# Side-chain choices for an antibody against ThiS

The target is the sulfur carrier protein ThiS from Actinomycetes.

Target sequence: MNDTKAPLILNGQAEAHAELSVLELIRRETGLALGADGRTAEGTSPGLAAAVNDEVVPRSAWAGTPLQPGDRIELLSAVQGG

Starting antibody Fv, numbered sequentially along each chain: VH: QVQLQESGPGLVKPSETLSLTCTVSGFSLTDAIIHWVRQAPGKGLEWLGVIVDDGPTKYNTPFTSRLTISVDTSKNQFSLKLSSVTAADTAVYYCAREIKGRLVHWGQGTLVTVSS VL: EIVLTQSPDFQSVTPKEKVTITCRASQSIGTFLHWYQQKPDQSPKLLIKHATTLESGIPSRFSGSGSGTDFTLTINSLEAEDAATYYCQQHYGLTFTFGQGTKLEIK

Backbone model:
Amino acid sequence: MNDTKAPLILNGQAEAHAELSVLELIRRETGLALGADGRTAEGTSPGLAAAVNDEVVPRSAWAGTPLQPGDRIELLSAVQGG
Amino acid sequence: QVQLQESGPGLVKPSETLSLTCTVSGFSLTDAIIHWVRQAPGKGLEWLGVIVDDGPTKYNTPFTSRLTISVDTSKNQFSLKLSSVTAADTAVYYCAREIKGRLVHWGQGTLVTVSS
Amino acid sequence: EIVLTQSPDFQSVTPKEKVTITCRASQSIGTFLHWYQQKPDQSPKLLIKHATTLESGIPSRFSGSGSGTDFTLTINSLEAEDAATYYCQQHYGLTFTFGQGTKLEIK
Repeated sequence: MNDTKAPLILNGQAEAHAELSVLELIRRETGLALGADGRTAEGTSPGLAAAVNDEVVPRSAWAGTPLQPGDRIELLSAVQGG
Repeated sequence: QVQLQESGPGLVKPSETLSLTCTVSGFSLTDAIIHWVRQAPGKGLEWLGVIVDDGPTKYNTPFTSRLTISVDTSKNQFSLKLSSVTAADTAVYYCAREIKGRLVHWGQGTLVTVSS
Repeated sequence: EIVLTQSPDFQSVTPKEKVTITCRASQSIGTFLHWYQQKPDQSPKLLIKHATTLESGIPSRFSGSGSGTDFTLTINSLEAEDAATYYCQQHYGLTFTFGQGTKLEIK
């Protein structure tokens, strides 16, 4: 990879790469104040699953999973497939 | 040691709800990704759905109106309910644990027969 | 939806022969293709992960190849215990798809 970073692909849409973890991406997309465990202060989860390059990232791993240039991310709600 | 064990009634009447549990041990439920797969006698494997962590689910399209997958973390149990069953729902039902896109640990399976 | 089509559906083979089973995906899935063995009255067992990587404890006579849409499971020098049904499986996000299965019988 040269100096130009490949874009992220979020739910099929390209965006400029940013230095984010999966948790930070979810905070951005939901507007929720999520702690490192992916829950609000009240203990509720955002009702989302995340996959990076077609592999699920469990909620406990969101904070420890940085996005890489060119990553494809899917954010899936519990009701979206149903 | 990772273990999964399906349990439930072996016989269910048509139009009723099939209810199964999968009791698990040997791994953290907060990171668990559990799938349900079934296999009609003499047929191939059919994916039913998945539950991720403590709630997000995804169901195979033909089952979205009839299937519910849930978890009770206090009991180390995952549950499957399939409503309005017919003879076509007769199958061996498996629960299985996903690791990075593949099903590494499987239960023994439990046969459910739908018959009057 | 991604469809996996296996070939053949059934094959009768002689011990010590080489057997090749194919799995074709309806669109490219990279190397996100996995192979399972299911013996009669048993749960499926993971054989090969990510198209080519042998799962721990699986005999070296099993191998996998391919990427994109065309994948192959090869069994060198078959043994009687290899009589089973073989499935390919892919994932896309949360959704899994299985091939229809290939049944091997040993003559």

Every structure and outcome described here is computed, and none comes from measurement.

## The polar contacts of VH and VL

Problem: VH D31 forms a hydrogen bond with target S60. How does D to N at position 31 look for binding?

Solution: Poor; predicted binding deteriorates, and the starting design remains the baseline. The mutant has no reliable pose. Asparagine can still form hydrogen bonds, so the negative charge may matter here, close to target R59.

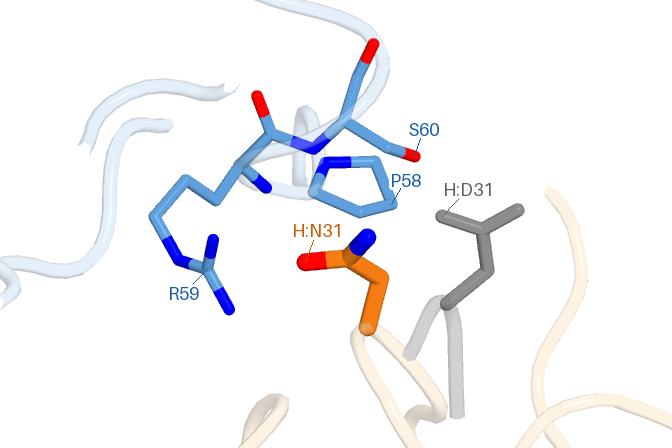
D to N at VH position 31, with the old side chain in gray, the new one in orange, and target P58, R59 and S60 in blue. Each close-up shows one of several predicted models, with close polar atoms joined by dashes; the text follows the consensus of the predictions, so the two can differ.

Problem: VH D54 makes salt bridges with target R39 and R59. Does binding survive D to L at position 54 intact?

Solution: No, it is predicted to weaken, so aspartate stays. The new contacts are uncertain, but leucine cannot pair with either arginine's charge, which probably explains the loss.

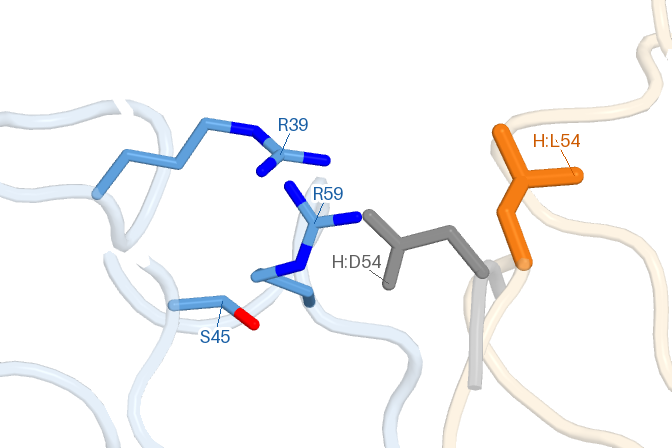
D to L at VH position 54, with target R39, S45 and R59.

Problem: VL H50 only grazes target E55. Say what H to N at position 50 does to the interaction.

Solution: Nothing notable; the modelled interaction holds, and the baseline keeps histidine. Asparagine makes no lasting contact with the target, suggesting that the original touch contributes little.

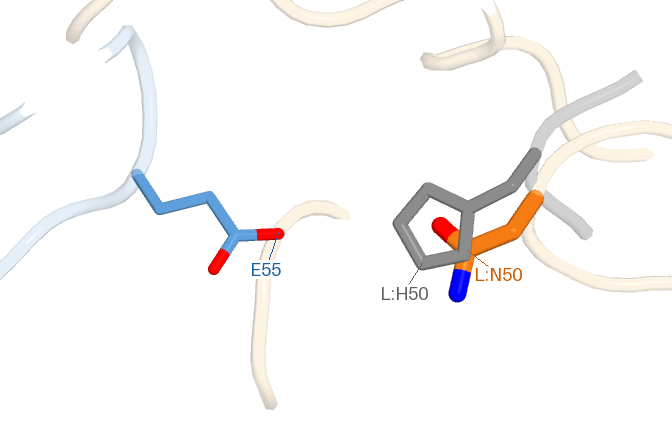
H to N at VL position 50, with target E55.

Problem: VH K100, in CDR-H3, rests against target E55. Is K to G at position 100 enhancing, neutral or detrimental for affinity?

Solution: Detrimental, by prediction, so lysine is retained. The mutant cannot be placed with confidence. Glycine removes a positive side chain beside an acidic residue and may also loosen the loop; either could account for the decline.

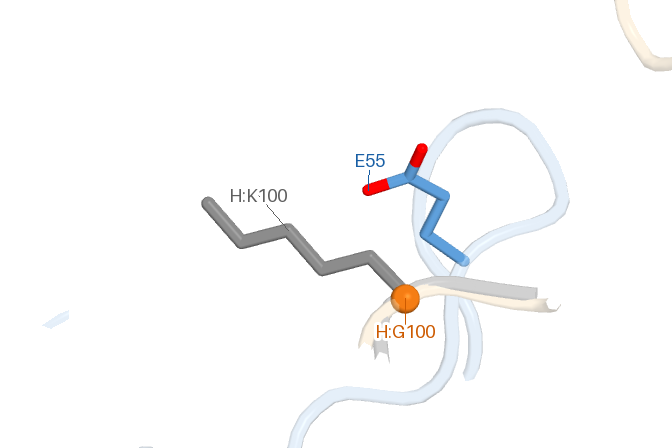
K to G at VH position 100, laid onto the baseline's pose, with target E55.

Problem: VH D53 lies against target R59 and hydrogen-bonds to its backbone. State how D to S at position 53 alters the interaction.

Solution: The computed interaction is diminished, and the baseline stands. No dependable pose emerges. Serine is shorter and uncharged, so it may miss the backbone while also giving up attraction to the arginine.

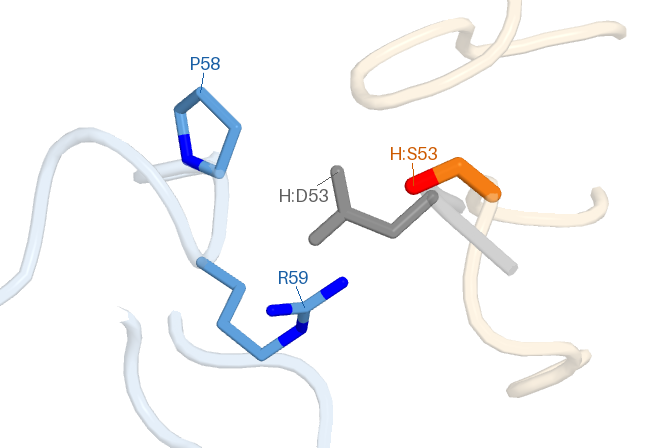
D to S at VH position 53, with target P58 and R59.

Problem: VL F32, in CDR-L1, sits against target N53 and D54. How does F to R at position 32 look for binding?

Solution: Promising: predicted binding improves, and this mutant becomes the baseline. Arginine still packs against target D54 and adds a salt bridge to it, which phenylalanine cannot offer. That pairing appears to outweigh the nearby positive charge of target R72, the lost packing on target N53, and a lost contact between VL L94 and target A49.

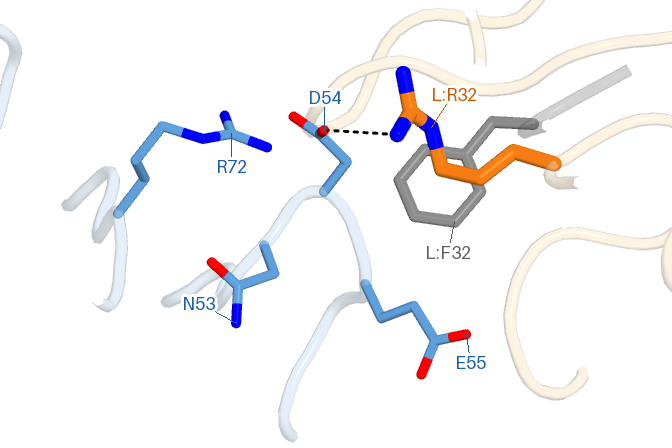
F to R at VL position 32, with target N53, D54, E55 and R72.

## CDR-H1 and CDR-H2, from target V56 to R39

Problem: VH I33 packs against target V56. Does binding survive I to Y at position 33 intact?

Solution: No, predicted binding weakens sharply, and isoleucine stays. With no trustworthy pose, the cause is uncertain. A compact aliphatic side chain suits a neighboring valine, whereas tyrosine's long ring and polar tip may not fit the space.

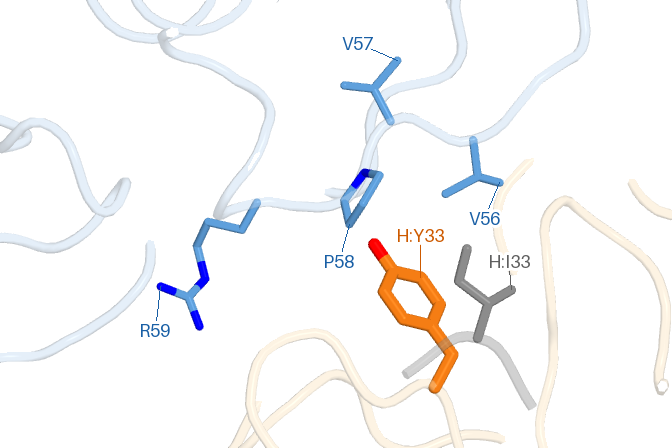
I to Y at VH position 33, with target V56, V57, P58 and R59.

Problem: In the current baseline, VH V52 touches target A49 and V56. Say what V to M at position 52 does to the interaction.

Solution: It loosens the modelled interaction and is not kept. Methionine reaches target A49 but no longer V56, and VH P56 loses its own contact with target A49. The short, branched valine seems to match this surface better than a long, flexible chain.

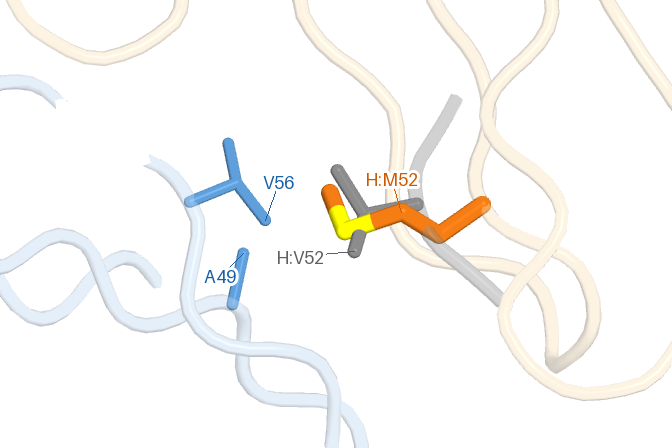
V to M at VH position 52, with target A49 and V56.

Problem: VH D54 now makes a salt bridge with target R39 and a hydrogen bond with target S45. Classify the effect of D to W at position 54 on affinity: enhancing, neutral or detrimental?

Solution: Detrimental in the prediction, leaving the baseline as it is. The mutant's placement is unresolved. Tryptophan can stack against arginine in proteins, but here its bulk is apparently no substitute for a negative charge.

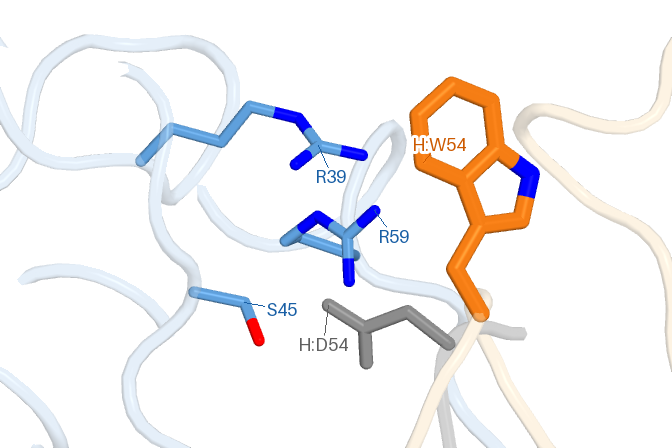
D to W at VH position 54, with target R39, S45 and R59.

## Around the target's acidic and basic residues

Problem: VL Y92, in CDR-L3, leans on target D54. State how Y to S at position 92 alters the interaction.

Solution: The predicted interaction is enhanced, and VL S92 joins VL R32 in the baseline. Serine itself scarcely reaches target D54, but VL H91 gains packing against target E55, and VL L94 regains target A49. Removing the large ring may let the rest of the loop settle against the target.

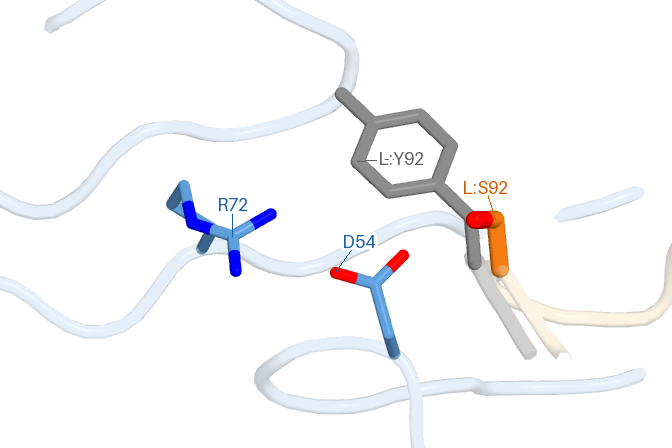
Y to S at VL position 92, with target D54 and R72.

Problem: VH D54 still pairs with target R39 and hydrogen-bonds to target S45. How does D to R at position 54 look for binding?

Solution: Poor; binding is expected to deteriorate, so aspartate remains. The replacement puts a positive charge near target R39. VH P56 also loses target G47, and VL H91 loses target E55. Repulsion may contribute, but the missing negative charge is the likely common cause for leucine, tryptophan and arginine.

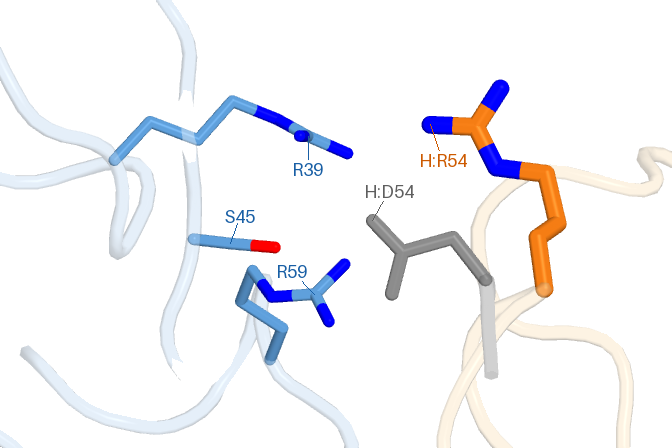
D to R at VH position 54, with target R39, S45 and R59.

Problem: VH G101, in CDR-H3, just brushes target E55. Does binding survive G to L at position 101 intact?

Solution: No, computed binding weakens greatly, and glycine is kept. The mutant yields no convincing pose. There may be no room for a large side chain, or the loop may need backbone angles that glycine adopts most easily.

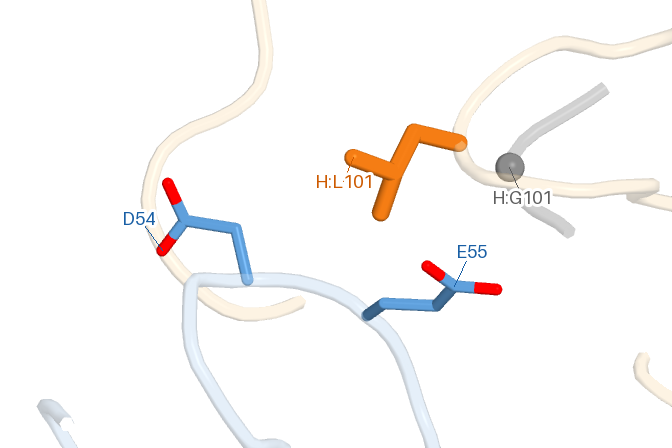
G to L at VH position 101, with target D54 and E55.

Problem: VH D31 retains its hydrogen bond to target S60. Say what D to F at position 31 does to the interaction.

Solution: It loosens the predicted interaction severely, so the baseline is unchanged. Phenylalanine lies against target S60 without the hydrogen bond, and VL H91 loses its packing on target E55. Together with the milder loss for asparagine, this suggests a preference for a small, polar and ideally acidic side chain.

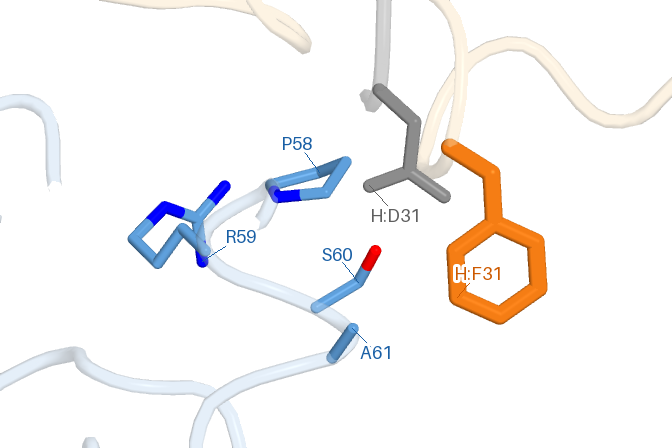
D to F at VH position 31, with target P58, R59, S60 and A61.

## The second and third CDRs of each chain

Problem: VL T52, in CDR-L2, has no consistent contact with the target. Is T to S at position 52 enhancing, neutral or detrimental for affinity?

Solution: Neutral; predicted affinity is about the same, and the baseline keeps threonine. Serine likewise makes no stable contact, so the missing methyl group probably has little bearing on the interface.

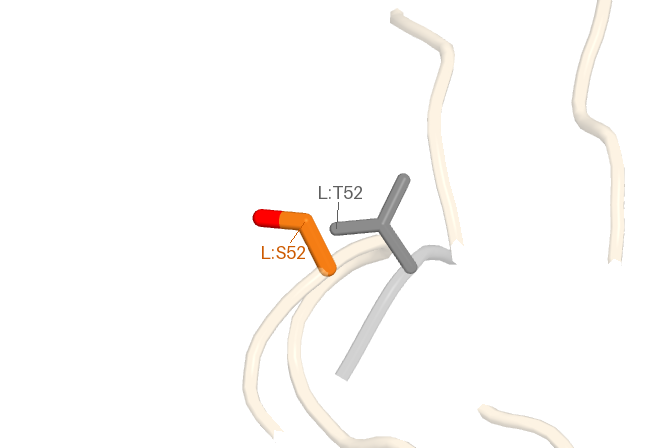
T to S at VL position 52, with no target residue near enough to be drawn.

Problem: VH V52 now rests on target A49. State how V to A at position 52 alters the interaction.

Solution: The modelled interaction is diminished, so valine stays. Alanine keeps no steady hold on the target. VH D31 gains a hydrogen bond to the backbone of target S60, but VL H91 and VL G93 each lose one to target D54. Since methionine also does worse, the position seems to need roughly valine's size and shape.

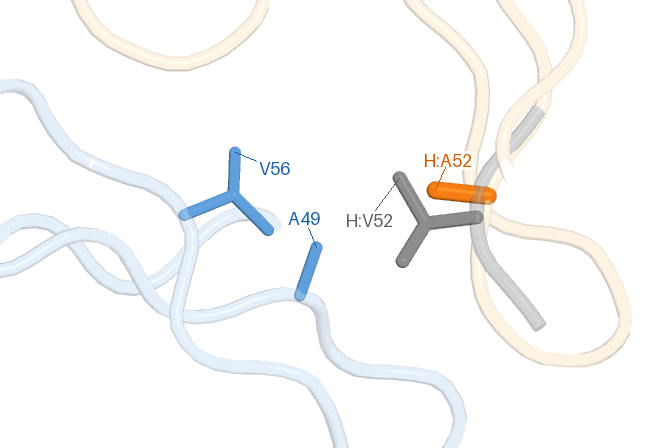
V to A at VH position 52, with target A49 and V56.

Problem: VH G101 makes only glancing contact with target E55. How does G to H at position 101 look for binding?

Solution: Very poor; predicted binding deteriorates steeply, and glycine stays. Again the pose is uncertain. A polar ring and a nonpolar leucine both incur large losses, which points to crowding or backbone shape more than side-chain chemistry.

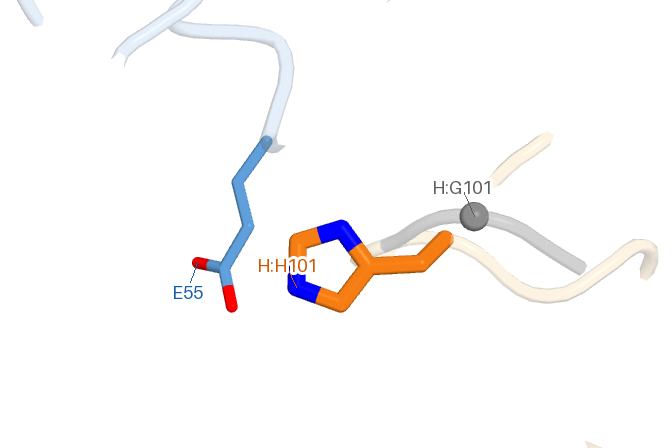
G to H at VH position 101, with target E55.

Problem: VL L94, in CDR-L3, packs against target A49, V56 and L76. Does binding survive L to F at position 94 intact?

Solution: Yes, and it is predicted to improve greatly, making this mutant the baseline. Phenylalanine keeps those partners and adds target A50, A51 and E74. VH P56 gains target L76 and A78 while losing G47, and VL H91 loses its hydrogen bond to the backbone of target D54. The broad ring probably covers the largely nonpolar face of the target's strands more fully, outweighing those losses.

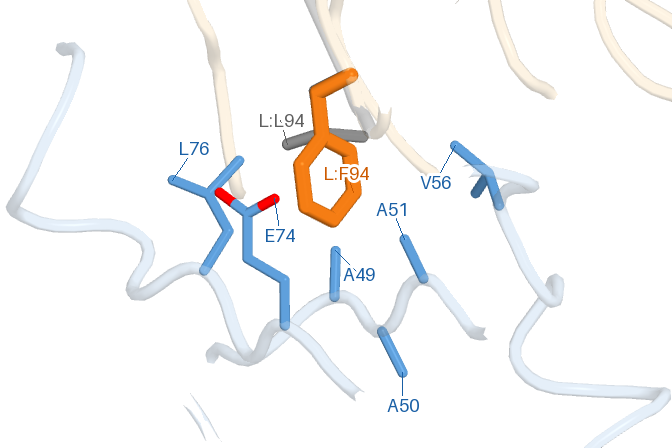
L to F at VL position 94, with target A49, A50, A51, V56, E74 and L76.

## The whole interface

The best design carries three VL replacements: F to R at position 32, Y to S at position 92 and L to F at position 94. Its predicted binding is far better than that of the starting design, and its interface is modelled with confidence.

Final sequence: VH: QVQLQESGPGLVKPSETLSLTCTVSGFSLTDAIIHWVRQAPGKGLEWLGVIVDDGPTKYNTPFTSRLTISVDTSKNQFSLKLSSVTAADTAVYYCAREIKGRLVHWGQGTLVTVSS VL: EIVLTQSPDFQSVTPKEKVTITCRASQSIGTRLHWYQQKPDQSPKLLIKHATTLESGIPSRFSGSGSGTDFTLTINSLEAEDAATYYCQQHSGFTFTFGQGTKLEIK

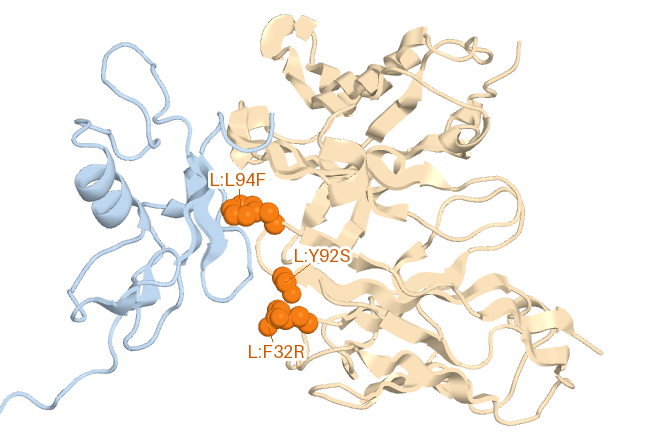
The final complex, with the target in pale blue, the binder in pale orange, and the side chains that differ from the start as orange spheres.

On the target's nonpolar surface, the predictions favor hydrophobic side chains of well-matched size. VL position 94 benefits from an aromatic ring spanning target A49 to A51, V56, E74 and L76. Compact, branched residues suit VH I33, against target V56, and VH V52, against target A49. VH P56 and VH K58 also touch target L76, though no mutant tests them.

Around that surface, the predictions favor complementary charges and hydrogen bonds. Aspartates suit VH positions 31, 53 and 54: the first bonds to target S60, the second pairs with target R59, and the third with target R39 and R59. Positive side chains suit the acidic loop, with VL R32 at target D54 and VH K100 at target E55. The backbone of VL G93 also hydrogen-bonds to target D54, and beside it a small serine is preferred to tyrosine at VL position 92.

The predictions argue against removing those VH charges, placing tyrosine at VH position 33, lengthening or trimming VH V52, and putting bulk in place of VH G101. The replacements tried at VL positions 50 and 52 make little predicted difference.